The target is DNA polymerase IV from Alteromonadales, possibly just one domain of it: MLLIKLDHYRNELLLNIGESEAYKELYVDSPELADELQPQYDNAKDNNTRILGKIRAIEGLLKQHEVLKQM

The starting antibody Fv, with VH and VL each numbered sequentially: VH: QVQLQESGPGLVKPSETLSLTCTVSGGSISSGFWSWVRQPPGKGLEWIGYILLAELTSYNPSLKSRLTISVDMSKSQFSLTLSSATAADTAVYYCARLAFKGGVPVVKYWGQGTLVTVSS VL: DIVMTQSPLSLPVTPGEPASISCRSSQSRPPNNGNPFLAWYLQKPGQSPQLLIYLVSKRLSGVPDRFSGSGSGTDFTLKISRVEAEDVGVYYCMQLHNSLITFGQGTRLEIK

Predicted structure:
């Protein structure tokens, strides 16, 4: 269960990082779109942080569970 | 102008740990997308794994139980360890930088490759 | 577990004639986001691989327009409209799915 969720969030984070990088690429190509692109880029970066938090939480639980099994 | 250079022993004994280091110049190691790919002599490419932002890893499932990829920020290096080496691990090892193109990862920059032989 | 199967594995071509290389994925990709993570690489003799095409059909800057990619679902094709001597080498398709990267086994293109 936790390993499946971890794989899901890792893939989701990779895709969302790709999205944020695509907005940067569009800005380089079309600087006149900065006002439209900045909110989209900021939202994608916020989502990256949120997803990374979920990953770290699951990783922490998995490490804690492994330590408890060995006690 | 990202440049990648593999380093490490060219000969590894069976059952020992295969270790390689990639020295990165022309870019930030902590913000990069770094990967290892190998190619047995006369055979095709096999992806080993990657590390993104010094934190987010993904490993080839066939190697995962023996594999670690890590970053050393102070030396601008990332590394590969593969425990319990066998003859099947003999290959040219490439370090690589991935990049996002159109929102998808591709291998953009490759090192020159270094042959590692696993032999008794 | 995704396997990328290329055909043919060896492709002798007369200079100036077309070439076609097929790549098939063992599983169809989920339609989530609609992002086909399929790329093509060329490894020239004695060199590291180089990216040619990404997102199925997008040529990297500097790649000649005689190279084209197409496909959908599980079936993808790289075409070279007129093969030149510099096109010799091994061609690999590559897929990313669920954060895993998989290469095809390669197609060796040779001048006959």

All structures and binding effects here are computed predictions, not measurements.

## Step 1: VH Y50I/VL N98Q

VH Y50 grazed the target's L14, and VL N98 grazed its N11. Due to these mutations, the predicted interaction was severely undermined. No reliable pose emerged, and such faint original contacts do not explain the loss.

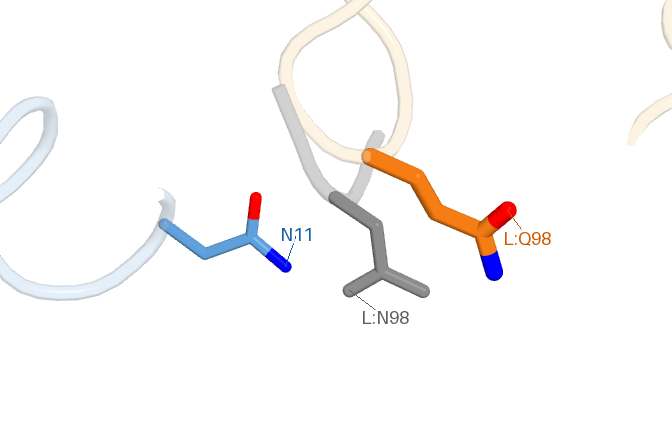
VL N98Q beside target N11, with the old side chain in gray, the new one in orange and the target in blue. Here and below, any dashes link polar atoms that lie close in one sampled model; a bond that most other predictions lack is treated as absent in the text.

## Step 2: VH L56K/VL F37Y

VH L56 packed against target R10 and L13, and VL F37 against target L15. With these mutations, the modelled complex seemed far more loosely bound. Its pose was uncertain, but lysine may have been repelled by the target's arginine.

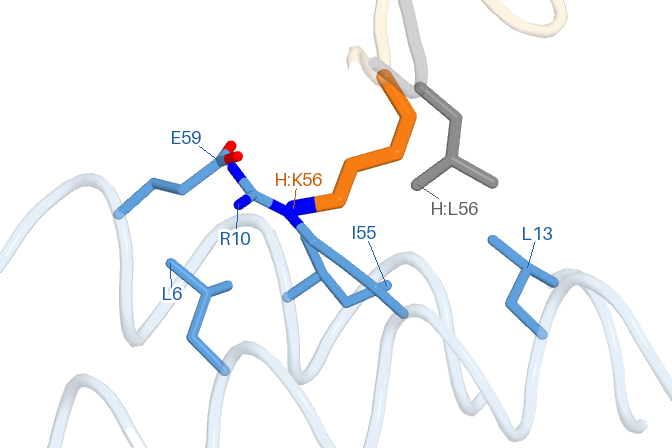
VH L56K, laid onto the earlier pose, near target R10, L13 and I55.

## Step 3: VH L53V/G102L/G103A

VH L53 brushed target I17. The backbone of VH G102 hydrogen-bonded to target E25, while VH G103 lightly touched target G18, A22 and E25. Predicted binding was impaired, and the pose became unclear. Replacing both glycines may have crowded or stiffened CDR-H3.

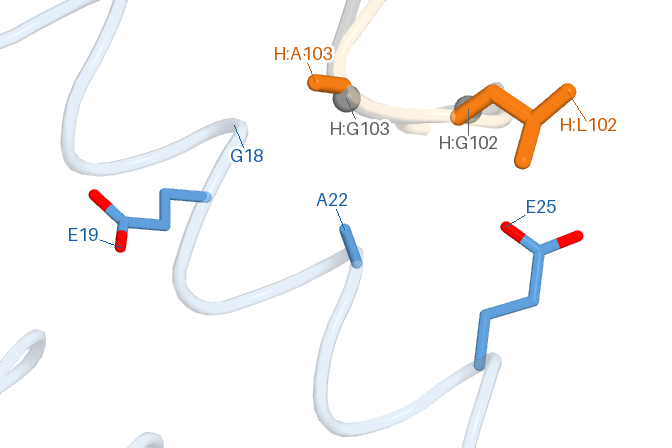
VH G102L/G103A near target G18, A22 and E25.

## Step 4: VH E55V/G103D

VH E55 formed a salt bridge with target R56, and VH G103 lay near target E25. Due to this pair, the computed interaction was badly weakened, with no dependable pose. Valine cannot form that bridge, and aspartate may have been repelled by the target's glutamate.

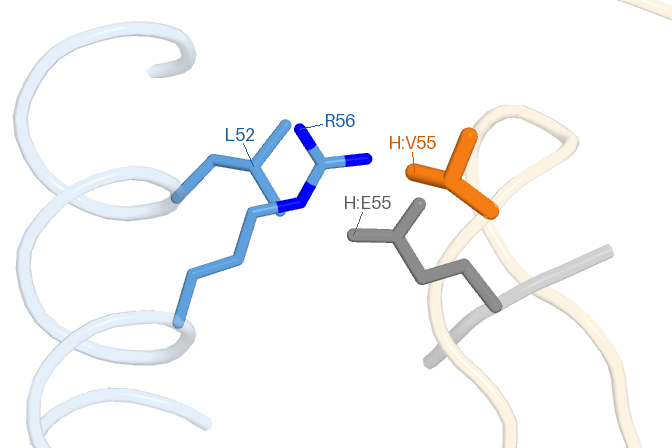
VH E55V near target L52 and R56.

## Step 5: VH L52G/L53I/F100W

VH L52 packed against target I17, which VH L53 only skimmed. VH F100 covered target L14, I17, G18 and E21. With these mutations, the modelled complex seemed more loosely bound, and its geometry was uncertain. Glycine probably gave up useful packing, and tryptophan may have been too large.

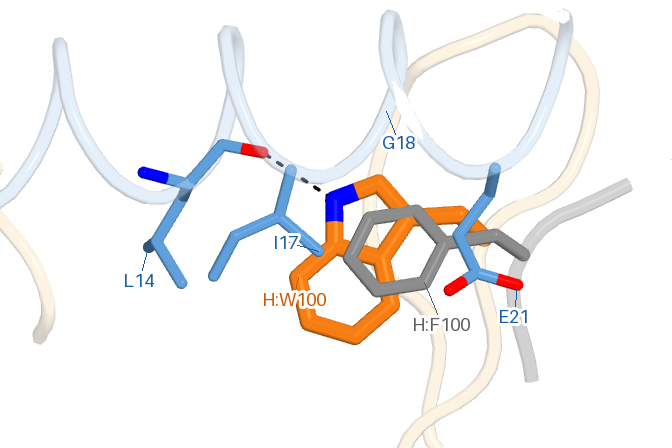
VH F100W by target L14, I17, G18 and E21.

## Step 6: VH F100R/VL S99Y

VH F100 lay across the target helix, while VL S99 hydrogen-bonded to target N11. Predicted binding was greatly impaired, leaving no trustworthy pose. Arginine may be a poor substitute for a ring on this largely nonpolar patch, and tyrosine may not fit the serine's space.

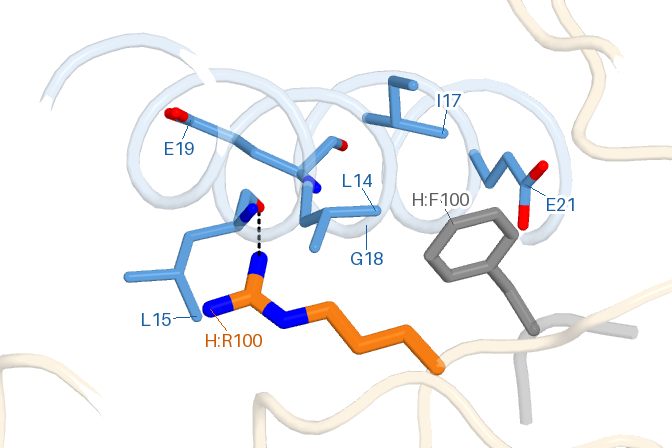
VH F100R near target L14, I17, G18 and E21.

## Step 7: VH F100Y/VL N98D

VH F100 rested on the patch around target I17, and VL N98 barely reached target N11. The predicted interaction was essentially undisturbed by these mutations, so the starting design remained the baseline.

VH Y100 hydrogen-bonded to the backbone of target L14 and retained most of the ring's packing, while VL D98 stayed peripheral. VH L56 traded target R10 for target L52 and I55. Gains and losses may have cancelled.

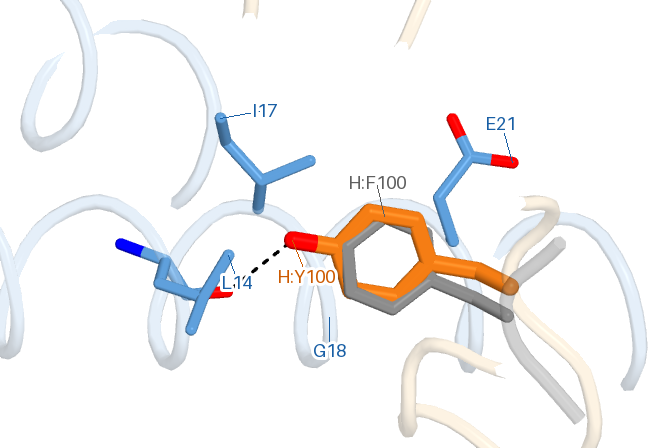
VH F100Y against target L14, I17, G18 and E21.

## Step 8: VH Y50H/T57D

VH Y50 and T57 made only glancing contact with target L14 and R10, respectively. With these mutations, the modelled complex seemed much more loosely bound and had no convincing pose. Both replacements of VH Y50 had now accompanied large losses, hinting that it mattered, though neither was tested alone.

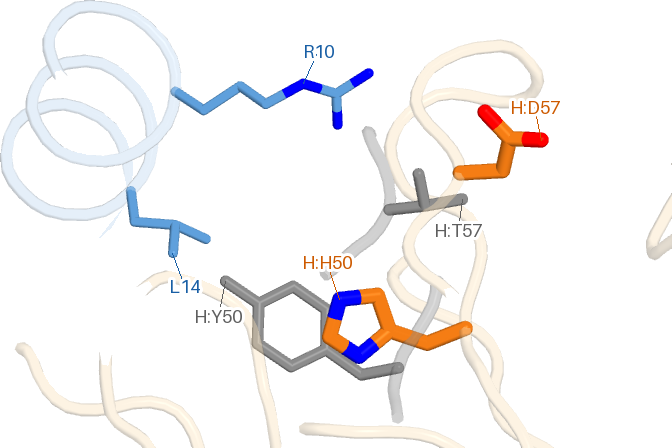
VH Y50H/T57D near target R10 and L14.

## Step 9: VH L53N/VL P30Q

VH L53 sat at the edge of target I17, and VL P30 had no stable target contact. Predicted binding improved, and both mutations entered the baseline.

Neither new side chain gained a contact, but VH Y50 now packed against target L14. A subtle loop adjustment could be responsible, though the contacts do not show which mutation helped.

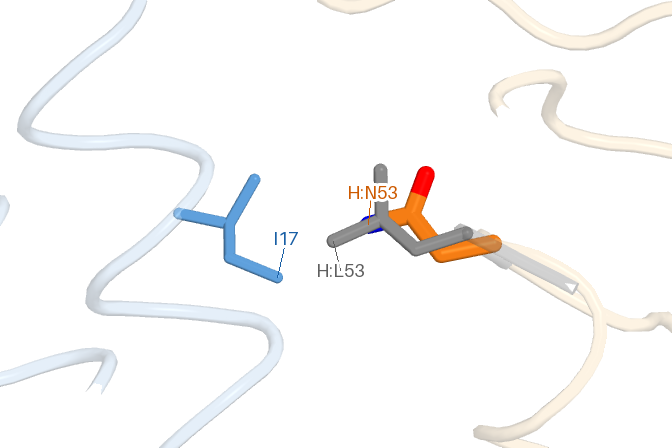
VH L53N beside target I17.

## Step 10: VH F33V/VL S99A

VH F33 packed against target L14, and VL S99 both hydrogen-bonded to and packed against target N11. Due to this pair, the predicted interaction was severely undermined, and no clear pose remained. Trimming a ring and removing a hydroxyl together may have loosened neighboring footholds.

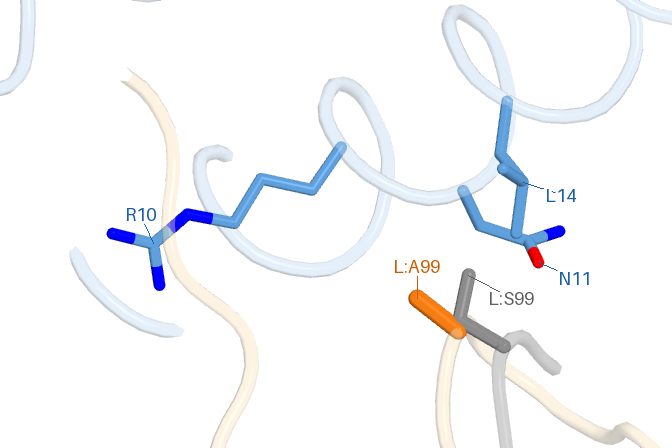
VL S99A near target R10, N11 and L14.

## Step 11: VH S31E/F33V/L56A

VH S31 had no lasting contact, VH F33 rested on target L14, and VH L56 on target R10, L13 and L14. With these mutations, the modelled complex seemed more tightly bound, and all three joined the baseline.

The pose shifted. VH E31 formed a salt bridge with target K45, VH V33 packed against target L14 and I17, and VH A56 merely brushed target L13, L52 and I55. VH L52 gained packing on target L13 and L14, and VH N53 on target I17. Hydrogen bonds from VH G102 to target E25 and from VL S99 to target N11 were lost.

The smaller side chains may have let the binder reseat while the new charge pair steadied it. VH F33V, also present in step 10, evidently depended on its context.

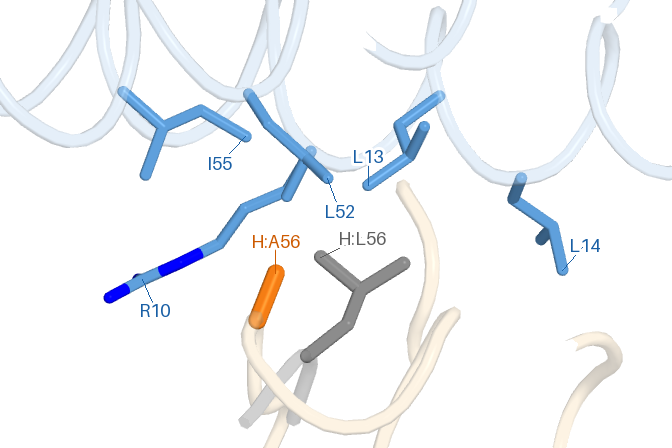
VH L56A near target R10, L13, L14, L52 and I55.

## Step 12: VH V33I/L98I

VH V33 packed against target L14 and I17, while VH L98 grazed target L14. Predicted binding was impaired.

VH I33 kept the same partners, but VH I98 lost its contact and VH F100 came away from target E21. VL S99 gained a hydrogen bond to the backbone of target N11. Extra bulk or altered branching may have nudged CDR-H3 out of place.

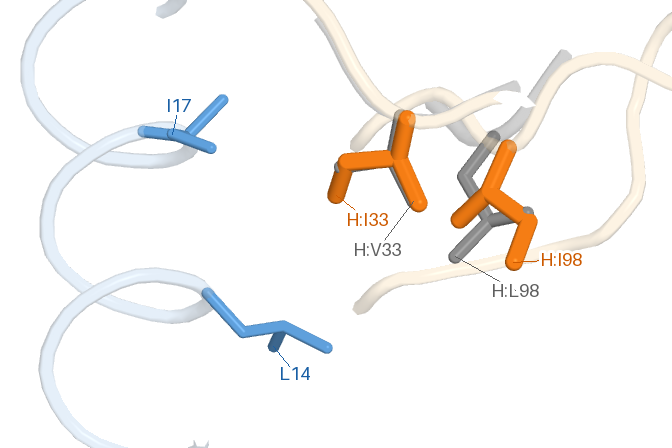
VH V33I/L98I near target L14 and I17.

## Step 13: VH S58V/F100Y

VH S58 had no steady partner, and VH F100 spanned target L14, I17, G18 and E21. Due to these mutations, the predicted interaction was reinforced, and both passed into the baseline.

VH V58 packed against target R10, whose side chain offers a nonpolar stem. VH Y100 kept the ring's contacts and hydrogen-bonded to the backbone of target L14. VH A56 settled onto target I55, and VL S99 gained hydrogen bonds to target N11. Since VH F100Y came with no net gain in step 7, the valine or the shifted pose may have made the difference.

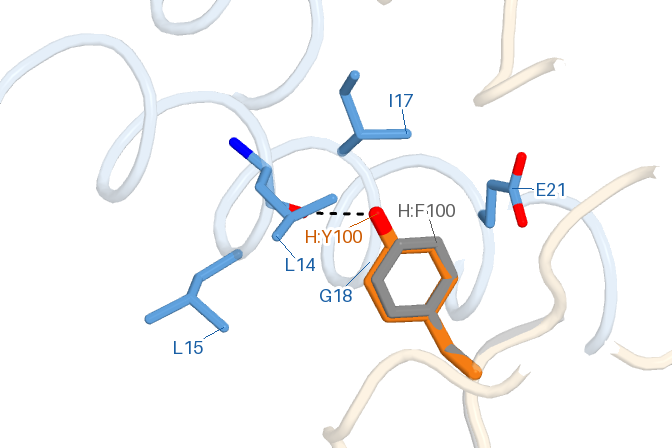
VH F100Y against target L14, I17, G18 and E21.

## Step 14: VL N32I/F37A

VL N32 made no consistent contact, while VL F37 packed against target L15. With these mutations, the modelled complex seemed about as tightly bound, and the baseline stood.

VL A37 lost the contact with target L15 and VL I32 picked it up, suggesting that one nonpolar side chain covered for the other.

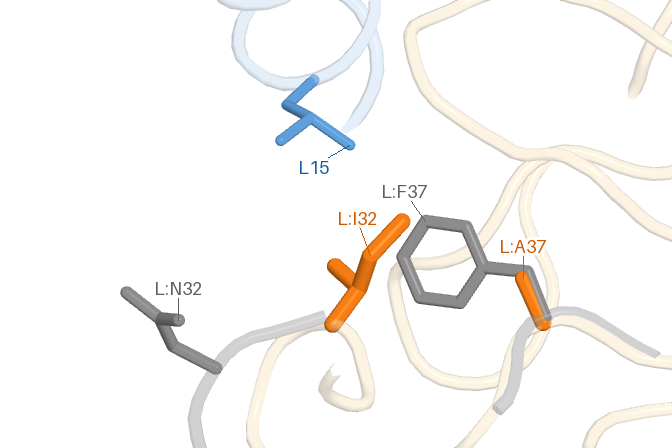
VL N32I/F37A near target L15, with the old binder laid onto the new pose.

## Step 15: VL R29G/K58N/S99A

VL R29 and K58 had no steady target contacts, whereas VL S99 bonded to target N11 through both side chain and backbone. Predicted binding was preserved, and the baseline did not change.

VL G29 and N58 stayed off the interface. VL A99 kept its packing and backbone hydrogen bond to target N11, so the hydroxyl appeared dispensable here, despite the loss in step 10.

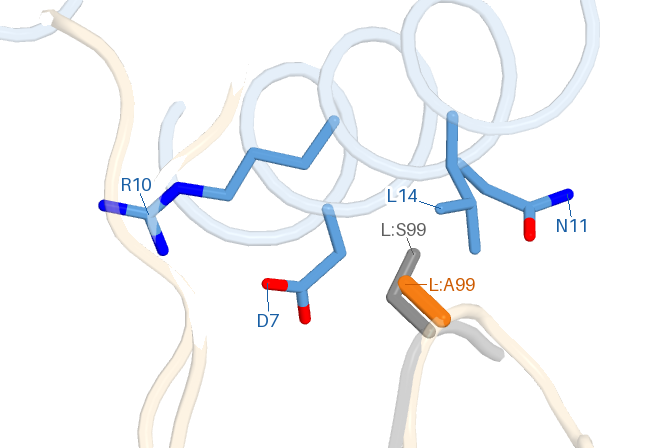
VL S99A near target D7, R10, N11 and L14.

## Step 16: VH G32W/L52Y/N53Y

VH G32 skimmed target I17 and E21, VH L52 packed against target L13, L14 and I17, and VH N53 against target I17. Due to these mutations, the predicted interaction was strongly undermined.

VH W32 packed against target E21, VH Y52 hydrogen-bonded to the backbone of target R10 but left target L14, and VH Y53 reached target N48 and L52. However, the salt bridge between VH R97 and target E21 disappeared, as did VH A56's packing on target I55 and a bond from VL S99 to target N11. The bulky rings probably disrupted the existing fit.

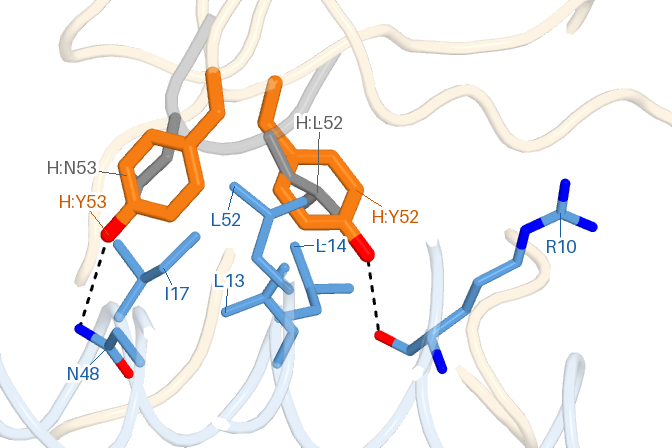
VH L52Y/N53Y near target R10, L13, L14, I17, N48 and L52.

## Step 17: VH L52Y/R97H/P105W

VH L52 lay against target L13, L14 and I17, VH R97 paired with target E21, and VH P105 packed against target L14. With these mutations, the modelled complex seemed far more loosely bound.

VH Y52 kept its packing and bonded to the backbone of target R10, while VH H97 lost the salt bridge. VH W105 covered target L14, I17 and G18 and took over VH Y100's hydrogen bond to the backbone of target L14. VH E31 lost a bond to target Y41, and VH V33 left target I17. Crowding and the missing charge pair are both plausible causes.

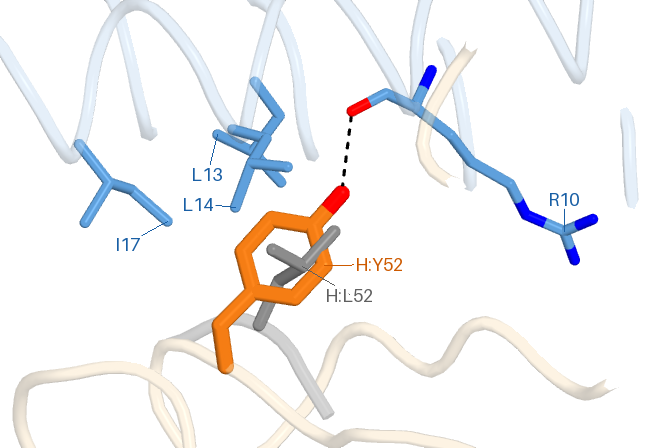
VH L52Y near target R10, L13, L14 and I17.

## What this target wants

The best design came from step 13, carrying VH S31E/F33V/L53N/L56A/S58V/F100Y and VL P30Q. It had a confidently modelled interface and far better predicted binding than the start.

Final sequence: VH: QVQLQESGPGLVKPSETLSLTCTVSGGSISEGVWSWVRQPPGKGLEWIGYILNAEATVYNPSLKSRLTISVDMSKSQFSLTLSSATAADTAVYYCARLAYKGGVPVVKYWGQGTLVTVSS VL: DIVMTQSPLSLPVTPGEPASISCRSSQSRQPNNGNPFLAWYLQKPGQSPQLLIYLVSKRLSGVPDRFSGSGSGTDFTLKISRVEAEDVGVYYCMQLHNSLITFGQGTRLEIK

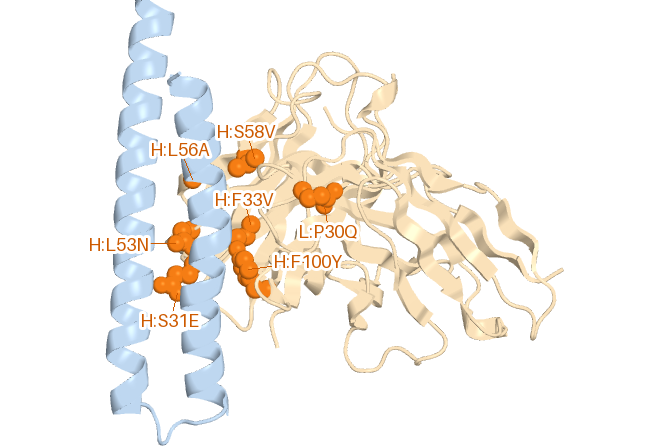
The final complex, with the target in pale blue, the binder in pale orange and mutated side chains as orange spheres.

The predictions favor close nonpolar packing around target L13, L14 and I17. VH V33 and L52 supply moderate bulk, VH Y100 adds a ring and a hydrogen bond, and VH Y50, VH P105 and VL L96 surround target L14. Nearby, the preferred design has a small residue at VH 56, valine at VH 58 against target R10, and nonpolar cover for target L15 from VL 37, or alternatively VL 32.

Around this core, the predictions favor complementary charges: VH E31 with target K45, VH E55 with target R56, and VH R97 with target E21. Target N11 suits a small residue at VL 99 that keeps the backbone hydrogen bond.

Although these changes were only tested in combinations, the predictions argue against breaking the salt bridges, crowding the core with more large rings, replacing VH Y50 or the CDR-H3 glycines, and putting positive charge at VH 56 or 100.